The starting design is a helical minibinder of 91 residues, modelled against type III pantothenate kinase from an unclassified member of Candidatus Omnitrophota.

Target sequence: MRYSSKSLGADRLVNLYGARLLYKAPCLIVDFGTAITFDYLSRSGTFEGGLICPGVELSAKALSEKAALLPSLTKIEAARSLLGRGTKAAMCAGLLNGFGALADGLIDRFRKEYDRQIKVIATGGFSTRIAPYVHRIDVVDPLHTLKSLALIYKNEVGEA

Starting design: MEDLFSFLNLSFLREIAEILMELEENAESDEEFFEILEELIDEISFDPVSESFKELAKEVLEGAKKNEDDKYEVLSELANVFLQFLVERRR

Predicted complex (target, then binder):
């Protein structure tokens, strides 16, 4: 399957461009931003598709605003155990461990279905905070988008 | 490189990205990082393009103070603002 560059968001395109240059294919870029995106760069070096999930902070906001019996959650605090002792603690533990398990499960599926040698790169604003809860990530680099932007300039102006 | 990058203002993008990465590399502490970053944003020039970026960047800093975001969360958010701004300029 081919994914049209006209339909792909600029942030995902920039991250894929940088990943192609910085890491050996195959790789999976997991961006823990407003949405969590999974973008697969195949062994041939082409974008074959990806997944979009709600982000951790977006999901926390939805719980705080839309679930009538839950308190407001203005900050996602680190979970010291799987079980939260109290409603806010249960919300934080569920979000962090839940999205960690989601990411691990999807990474395992990508490796099983497409290529067991996929290198997984995590980036995005929440990447360092979620990293203790995700066990299938090979590289955590919150600077990936900035590095990718700098590489685009180097290759399109100075090198071309 | 088909049409992927034709919409980016590459000169402005390079300048800001390099300054931010250099700041991350050279700051001696997180406190120094945020102090210099705030000064950098205040010093952005007055042309209409950089004023729009400056306003969005200030919103990121104010949100980061409220949420106690670490420097990598802030840098990631700035990269997204940077990219969003440049896509919108393409119109």
């Amino acid at each position: 399957m081919r994914y049209s560059s006209k339909s792909l968001g600029a942030d995902r395109l920039v991250n894929l461009y940088g990943a192609r240059l910085l890491y050996k294919a195959p790789c999976l870029i997991v961006d823990f931003g407003t949405a969590i995106t999974f973008d697969y760069l195949s062994r041939s070096g082409t974008f074959e598709g990806g997944l979009i999930c709600p982000g951790v902070e977006l999901s926390a906001k939805a719980l705080s605003e839309k679930a009538a019996l839950l308190p407001s959650l203005t900050k996602i605090e680190a979970a010291r155990s799987l079980l939260g002792r109290g409603t806010k603690a249960a919300m934080c533990a569920g979000l962090l461990n839940g999205f960690g398990a989601l990411a691990d499960g999807l990474i395992d599926r990508f490796r099983k279905e497409y290529d067991r040698q996929i290198k997984v790169i995590a980036t995005g604003g929440f990447s360092t905070r979620i990293a203790p809860y995700v066990h299938r990530i090979d590289v955590v680099d919150p600077l990936h988008t900035l590095k990718s932007l700098a590489l685009i300039y180097k290759n399109e102006v100075g090198e071309a | 490189m088909e049409d992927l990058f034709s919409f980016l203002n590459l000169s402005f993008l390079r300048e800001i990205a390099e300054i931010l990465m250099e700041l991350e590399e050279n700051a001696e502490s997180d406190e120094e990082f945020f102090e210099i970053l705030e000064e950098l944003i205040d010093e952005i020039s007055f042309d209409p393009v950089s004023e729009s970026f400056k306003e969005l960047a200030k919103e990121v800093l104010e949100g980061a103070k409220k949420n106690e975001d670490d420097k990598y969360e802030v840098l990631s958010e700035l990269a997204n603002v940077f990219l969003q701004f440049l896509v919108e300029r393409r119109r």

Nothing here is measured in a laboratory: every structure and every outcome is a computed prediction.

The binder rests on the target with its first and fourth helices. Along helix 1, L10, L13, L20 and M21 cover a largely nonpolar stretch of the target, from L146 to V157, while R14 hydrogen-bonds to target Y153. Along helix 4, Y72 lies against target P142 and L143, E73 forms a salt bridge with target R129, and S76 hydrogen-bonds to the backbone of target G125. Farther on, binder L83 meets target A10, D11 and V14. All mutations below are in the binder.

## Candidate 1: positions 4 and 75

The L4->G + L75->A variant's predicted affinity for the target is about unchanged, and the starting design is kept. L4 only grazes target L13, so it has little to lose. Alanine at 75 hardly reaches target L143 and L146, which the leucine covers. Binder M21 and E24 also lose their contacts, but new packing by binder L13, A17 and L83 may compensate.

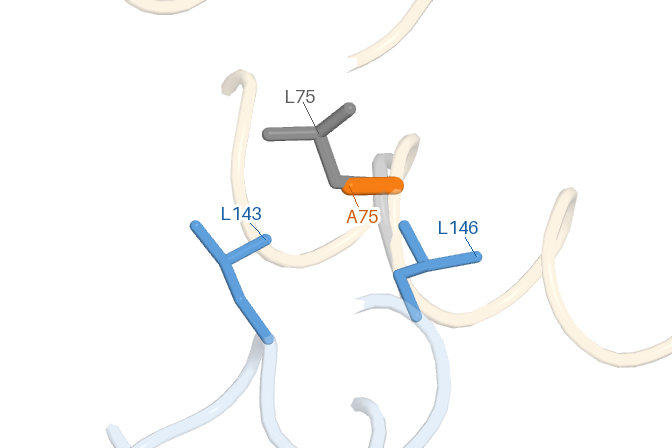
L75->A beside target L143 and L146, with the old side chain in gray, the new one in orange and target residues in blue. Here and below, any dashes link polar atoms that lie close in one sampled model; a bond that most other predictions lack is treated as absent in the text.

## Candidate 2: positions 3 and 73

Under D3->F + E73->Q, predicted binding is better, and this becomes the best design so far. Neither residue at position 3 keeps in contact with the target. Q73 still lies against target G125 but gives up the salt bridge to R129, which therefore seems dispensable. Binder F7 gains target V157 and binder L83 gains target L149, while binder M1, F5 and L10 lose some packing. The benefit cannot be assigned to either mutation alone.

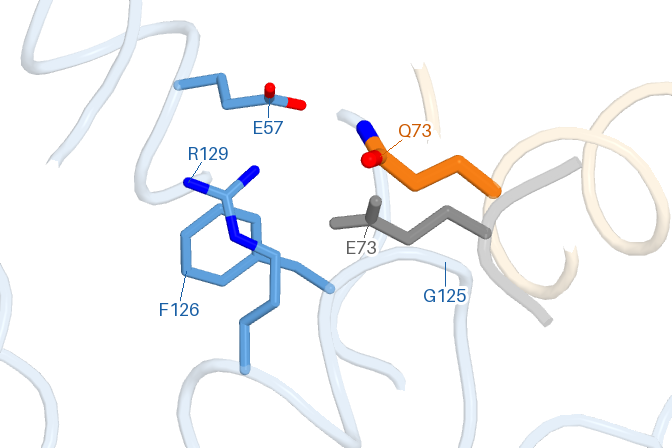
E73->Q with target E57, G125, F126 and R129.

## Candidate 3: positions 68, 70 and 90

With E68->S + D70->A + R90->V, the binder is predicted to grip the target less well, so the mutations are dropped. The loop residues E68 and D70 brush target K75 and R129 respectively, and their replacements lose touch. Position 90 makes no lasting contact in either form. Removing acidic groups near basic ones may cost some electrostatic attraction, even as binder L20 gains contact with target L146.

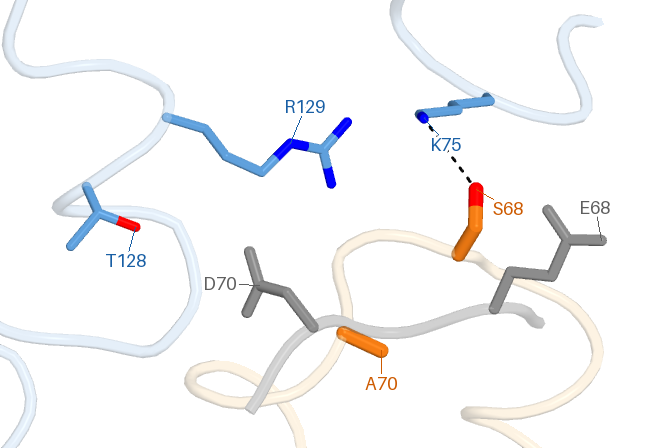
E68->S + D70->A with target K75, T128 and R129.

## Candidate 4: positions 7 and 72

F7->L + Y72->M yields a much looser binder in the prediction and is rejected. Beforehand, F7 rests on target V157, and Y72 on target T128 and P142. The variant cannot be placed reliably on the target, so its contacts are unknown. Both mutations remove a broad aromatic ring, and an aliphatic side chain may be a poor substitute at one or both sites.

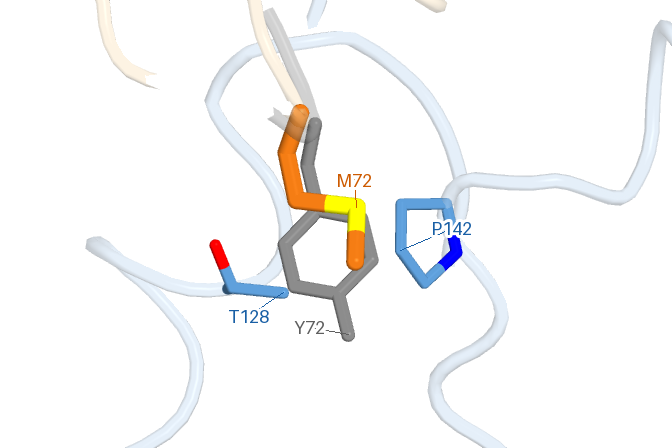
Y72->M with target T128 and P142.

## Candidate 5: positions 10, 68 and 87

The computed affinity of the L10->R + E68->D + V87->L variant falls sharply, leaving candidate 2 in place. No dependable binding geometry emerges. Of the original residues, L10 is the most engaged, lying against target Y153, whereas E68 and V87 only skim target K75 and A10. A charge introduced into the nonpolar contact of binder L10 is a plausible cause, though it is not tested alone.

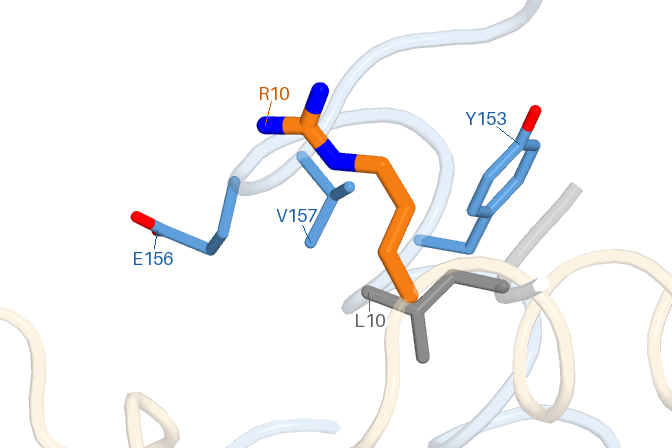
L10->R with target Y153, E156 and V157.

## Candidate 6: positions 24 and 75

Under E24->S + L75->A, modelled binding is worse, and neither mutation is kept. S24 still touches target L143, but A75 gives up the leucine's close fit against target L146. Binder F7 also leaves target V157, while binder F5 picks up target E156. Since L75->A is tolerated in candidate 1, the loss may come from the serine, from shortening both side chains over the same patch, or from the changed background.

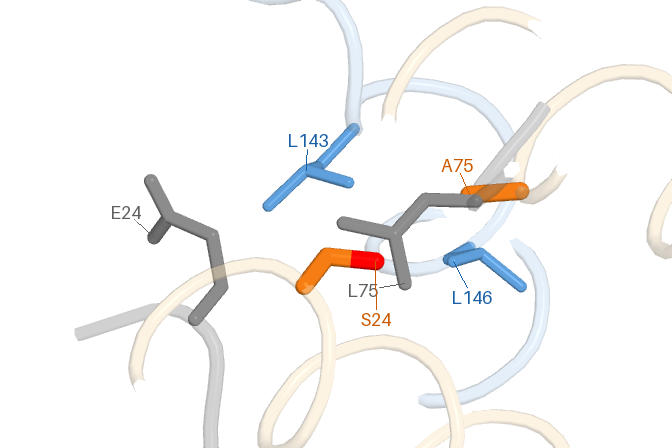
E24->S + L75->A with target L143 and L146.

## Candidate 7: positions 75 and 83

With L75->K + L83->A, the expected grip on the target is far weaker, and the pair is discarded. In the best design so far, L75 covers target L146, and L83 nestles among target A10, D11, V14 and L149. The variant has no trustworthy placement. A charge beside a target leucine could be responsible, as could the space left by shrinking L83 to a methyl group.

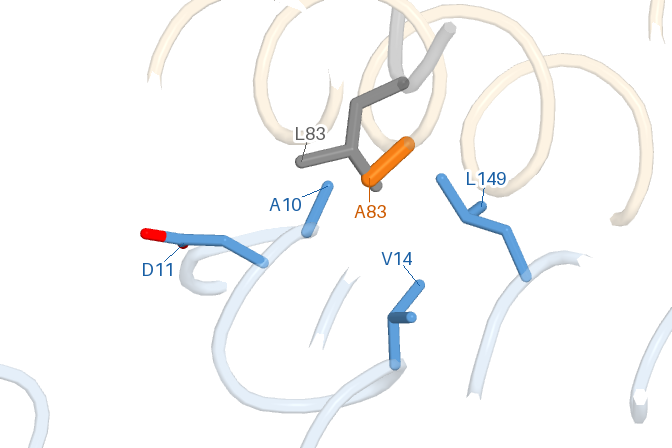
L83->A with target A10, D11, V14 and L149.

## Candidate 8: positions 72 and 76

Y72->N + S76->Q is predicted to yield a much looser binder and is not carried forward. How it would sit is uncertain. Asparagine lacks the ring that Y72 lays across target T128 and P142, and glutamine may be too long for the spot where S76 bonds to the backbone of target G125. Either mutation could account for the loss.

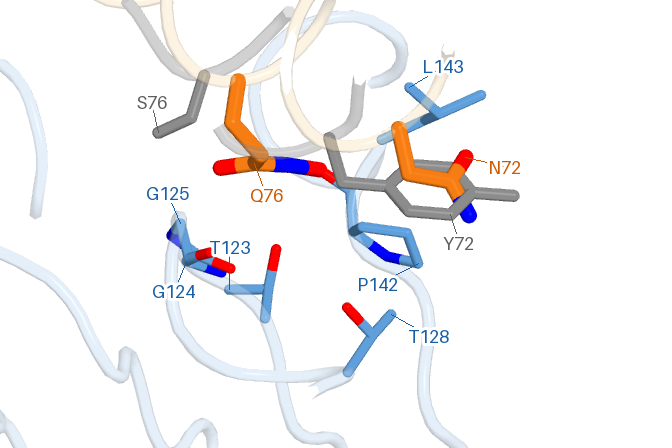
Y72->N + S76->Q with target G124, G125, T128 and P142.

## Candidate 9: positions 13 and 24

The L13->N + E24->V variant's predicted affinity drops steeply, and candidate 2 remains the best design so far. Before the change, E24 lies against target L143, while binder L13 by now has no persistent target contact. Afterward, no reliable complex is found. The contacts do not explain so large a loss, although asparagine and valine both suit helices less well than the residues they replace and might unsettle helix 1.

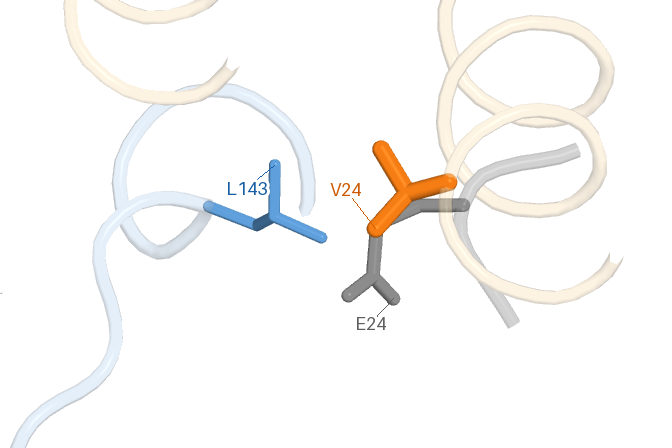
E24->V with target L143.

## Candidate 10: positions 14, 15 and 83

Under R14->A + E15->N + L83->I, computed binding improves, and all three mutations are carried forward. A14 touches target Y153 as the arginine does, and position 15 stays out of contact. I83 keeps the leucine's partners, target A10, D11, V14 and L149. A salt bridge appears between binder E18 and target K154. That pairing, or a subtly better fit of isoleucine, may contribute.

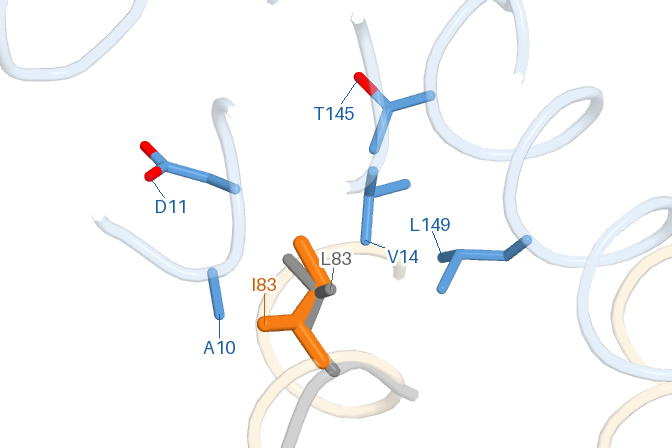
L83->I with target A10, D11, V14, T145 and L149.

## Candidate 11: positions 7 and 72

With F7->W + Y72->D, the binder is modelled to hold the target far less well, so candidate 10 stands. W7 loses the phenylalanine's contact with target V157 and merely grazes target A160. D72 still touches target P142 and hydrogen-bonds to T128, and binder D69 is no longer close to the like-charged target E57. These apparent advantages seem not to repay the lost aromatic packing. Every replacement of Y72 so far accompanies a large loss, though always alongside another mutation.

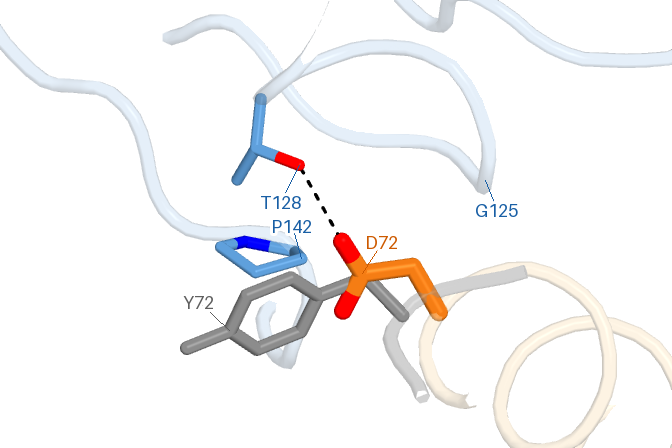
Y72->D with target G125, T128 and P142.

## Candidate 12: positions 26 and 76

N26->E + S76->N yields a tighter predicted binder, which becomes the best design so far. Position 26 does not engage the target in either form. Where serine bonds to the backbone of target G125, N76 lies against G124 and G125 and bonds to the backbone of target P142. Binder Q73 also gains a hydrogen bond to target E57. Glycines leave the main chain exposed, and a short amide may be well sized to bridge these two target loops.

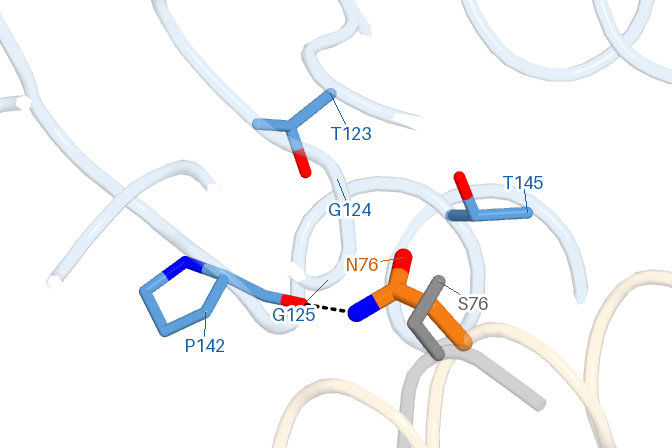
S76->N with target T123, G124, G125, P142 and T145.

## Candidate 13: positions 14 and 18

The A14->G + E18->Y variant's modelled affinity is maintained, and without a gain it is not adopted. Glycine gives up most of the alanine's contact with target Y153. E18, by now only brushing target A150 and K154, becomes a tyrosine that settles against A150. A small loss and a small gain may cancel.

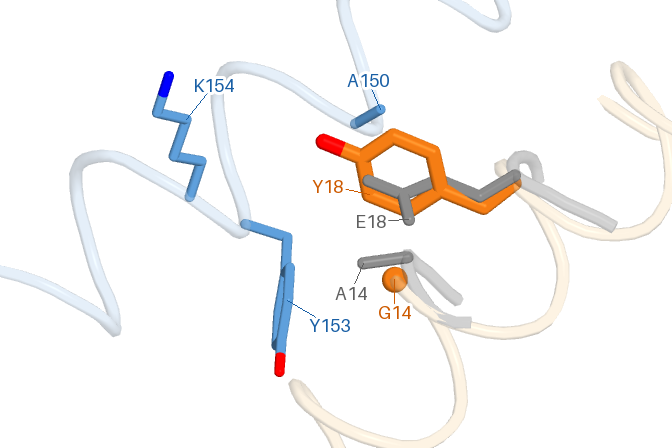
A14->G + E18->Y with target A150, Y153 and K154.

## Candidate 14: positions 10 and 73

Under L10->W + Q73->F, predicted binding is essentially unaffected, and candidate 12 is retained. Tryptophan keeps target Y153 and V157, leaves E156, and reaches L149 and I152. F73 stays against target G125 but cannot make the glutamine's hydrogen bond to target E57. Broader packing may offset the lost bond, or neither may matter much.

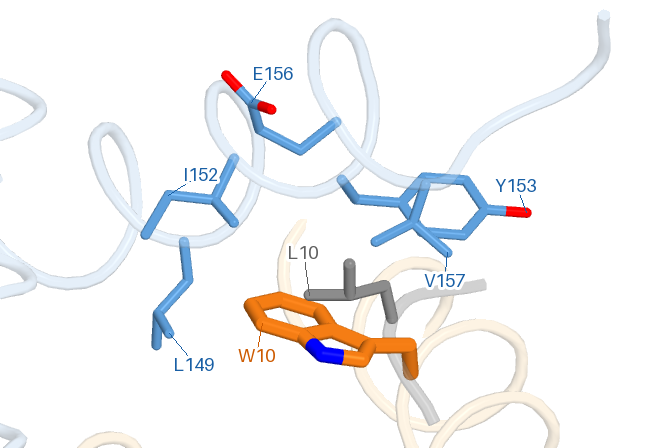
L10->W with target L149, I152, Y153, E156 and V157.

## Candidate 15: positions 11 and 83

With S11->E + I83->V, the binder is expected to grip about as well as before, and the best design so far is unchanged. Position 11 touches target Y153 either way. Valine no longer reaches target L149 but retains A10, D11 and V14, which suggests that a smaller branched side chain is enough here.

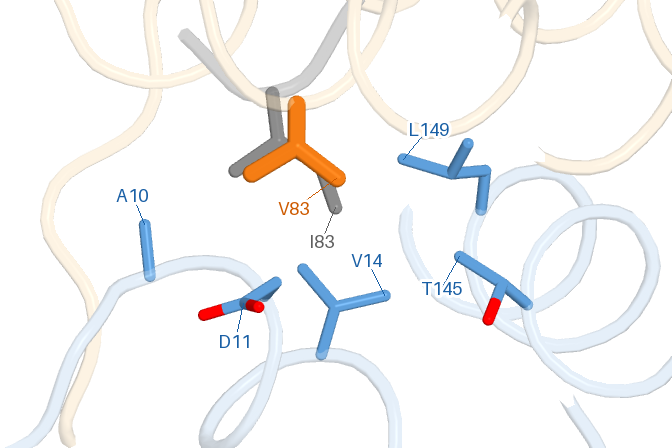
I83->V with target A10, D11, V14, T145 and L149.

## Candidate 16: positions 34 and 76

F34->L + N76->S gives a looser binder in the prediction and is set aside. Serine returns to the backbone of target G125, giving up the asparagine's packing and its bond to target P142. This mirrors candidate 12 and strengthens the case for N76. Position 34, in helix 2, makes no steady target contact, but an effect on the binder's own fold cannot be excluded.

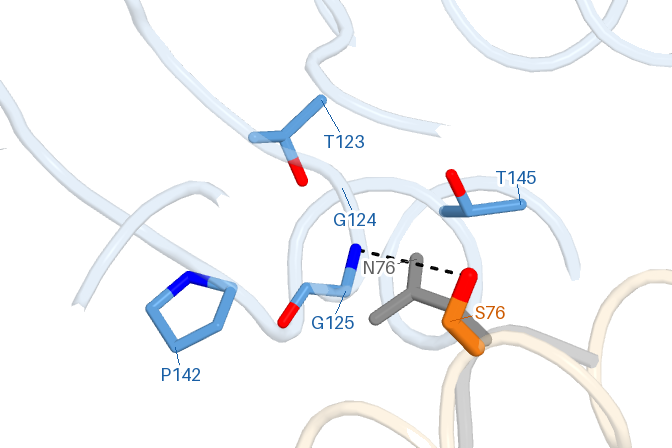
N76->S with target T123, G124, G125, P142 and T145.

## Candidate 17: positions 1 and 82

The M1->S + F82->L variant's predicted affinity increases, and both mutations are kept. Position 1 is free of lasting target contact before and after. F82 touches target L146 and L149, whereas leucine touches only L149. The contacts offer no clear reason for the gain.

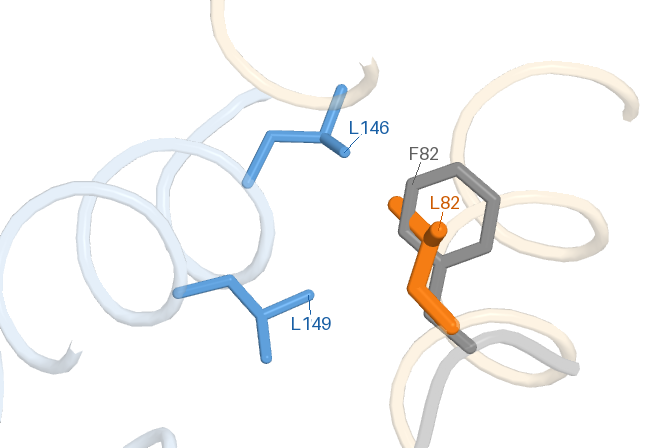
F82->L with target L146 and L149.

## The resulting design

Candidate 17 is the best design overall, and it is predicted to bind far better than the start, with a confidently modelled interface. It carries M1->S + D3->F + R14->A + E15->N + N26->E + E73->Q + S76->N + F82->L + L83->I.

Final design: SEFLFSFLNLSFLANIAEILMELEEEAESDEEFFEILEELIDEISFDPVSESFKELAKEVLEGAKKNEDDKYQVLNELANVLIQFLVERRR

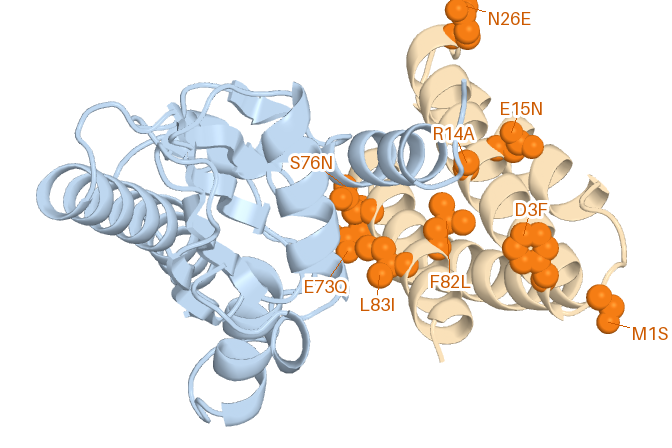
The whole final complex, with the target in pale blue, the binder in pale orange and side chains that differ from the start as orange spheres.

The predictions favor a binder that covers the target's surface from L143 to V157 with two largely nonpolar helical faces. On helix 1, F7 and L10 meet target V157, the small S11 and A14 meet target Y153, and L20, M21 and E24 cover the patch formed by target L143, L146 and K147. On helix 4, aliphatic side chains at 75, 79 and 82 cover target T145, L146 and L149. The same helix appears best served by tyrosine at 72 against target T128 and P142, asparagine at 76 between the target's glycine pair and P142 backbone, and a branched nonpolar residue at 83, where valine seems to do about as well as isoleucine.

Because mutations always come in groups here, the cautions are inferences. The predictions disfavor variants that replace Y72 or F7, put a positive charge at 10 or 75, cut 83 down to alanine, lengthen 76 to glutamine, place poor helix formers at both 13 and 24, or strip the acidic residues from the loop at 68 and 70. They show no need for a salt bridge from position 73, and no clear reward for larger aromatic side chains at 10, 18 or 73.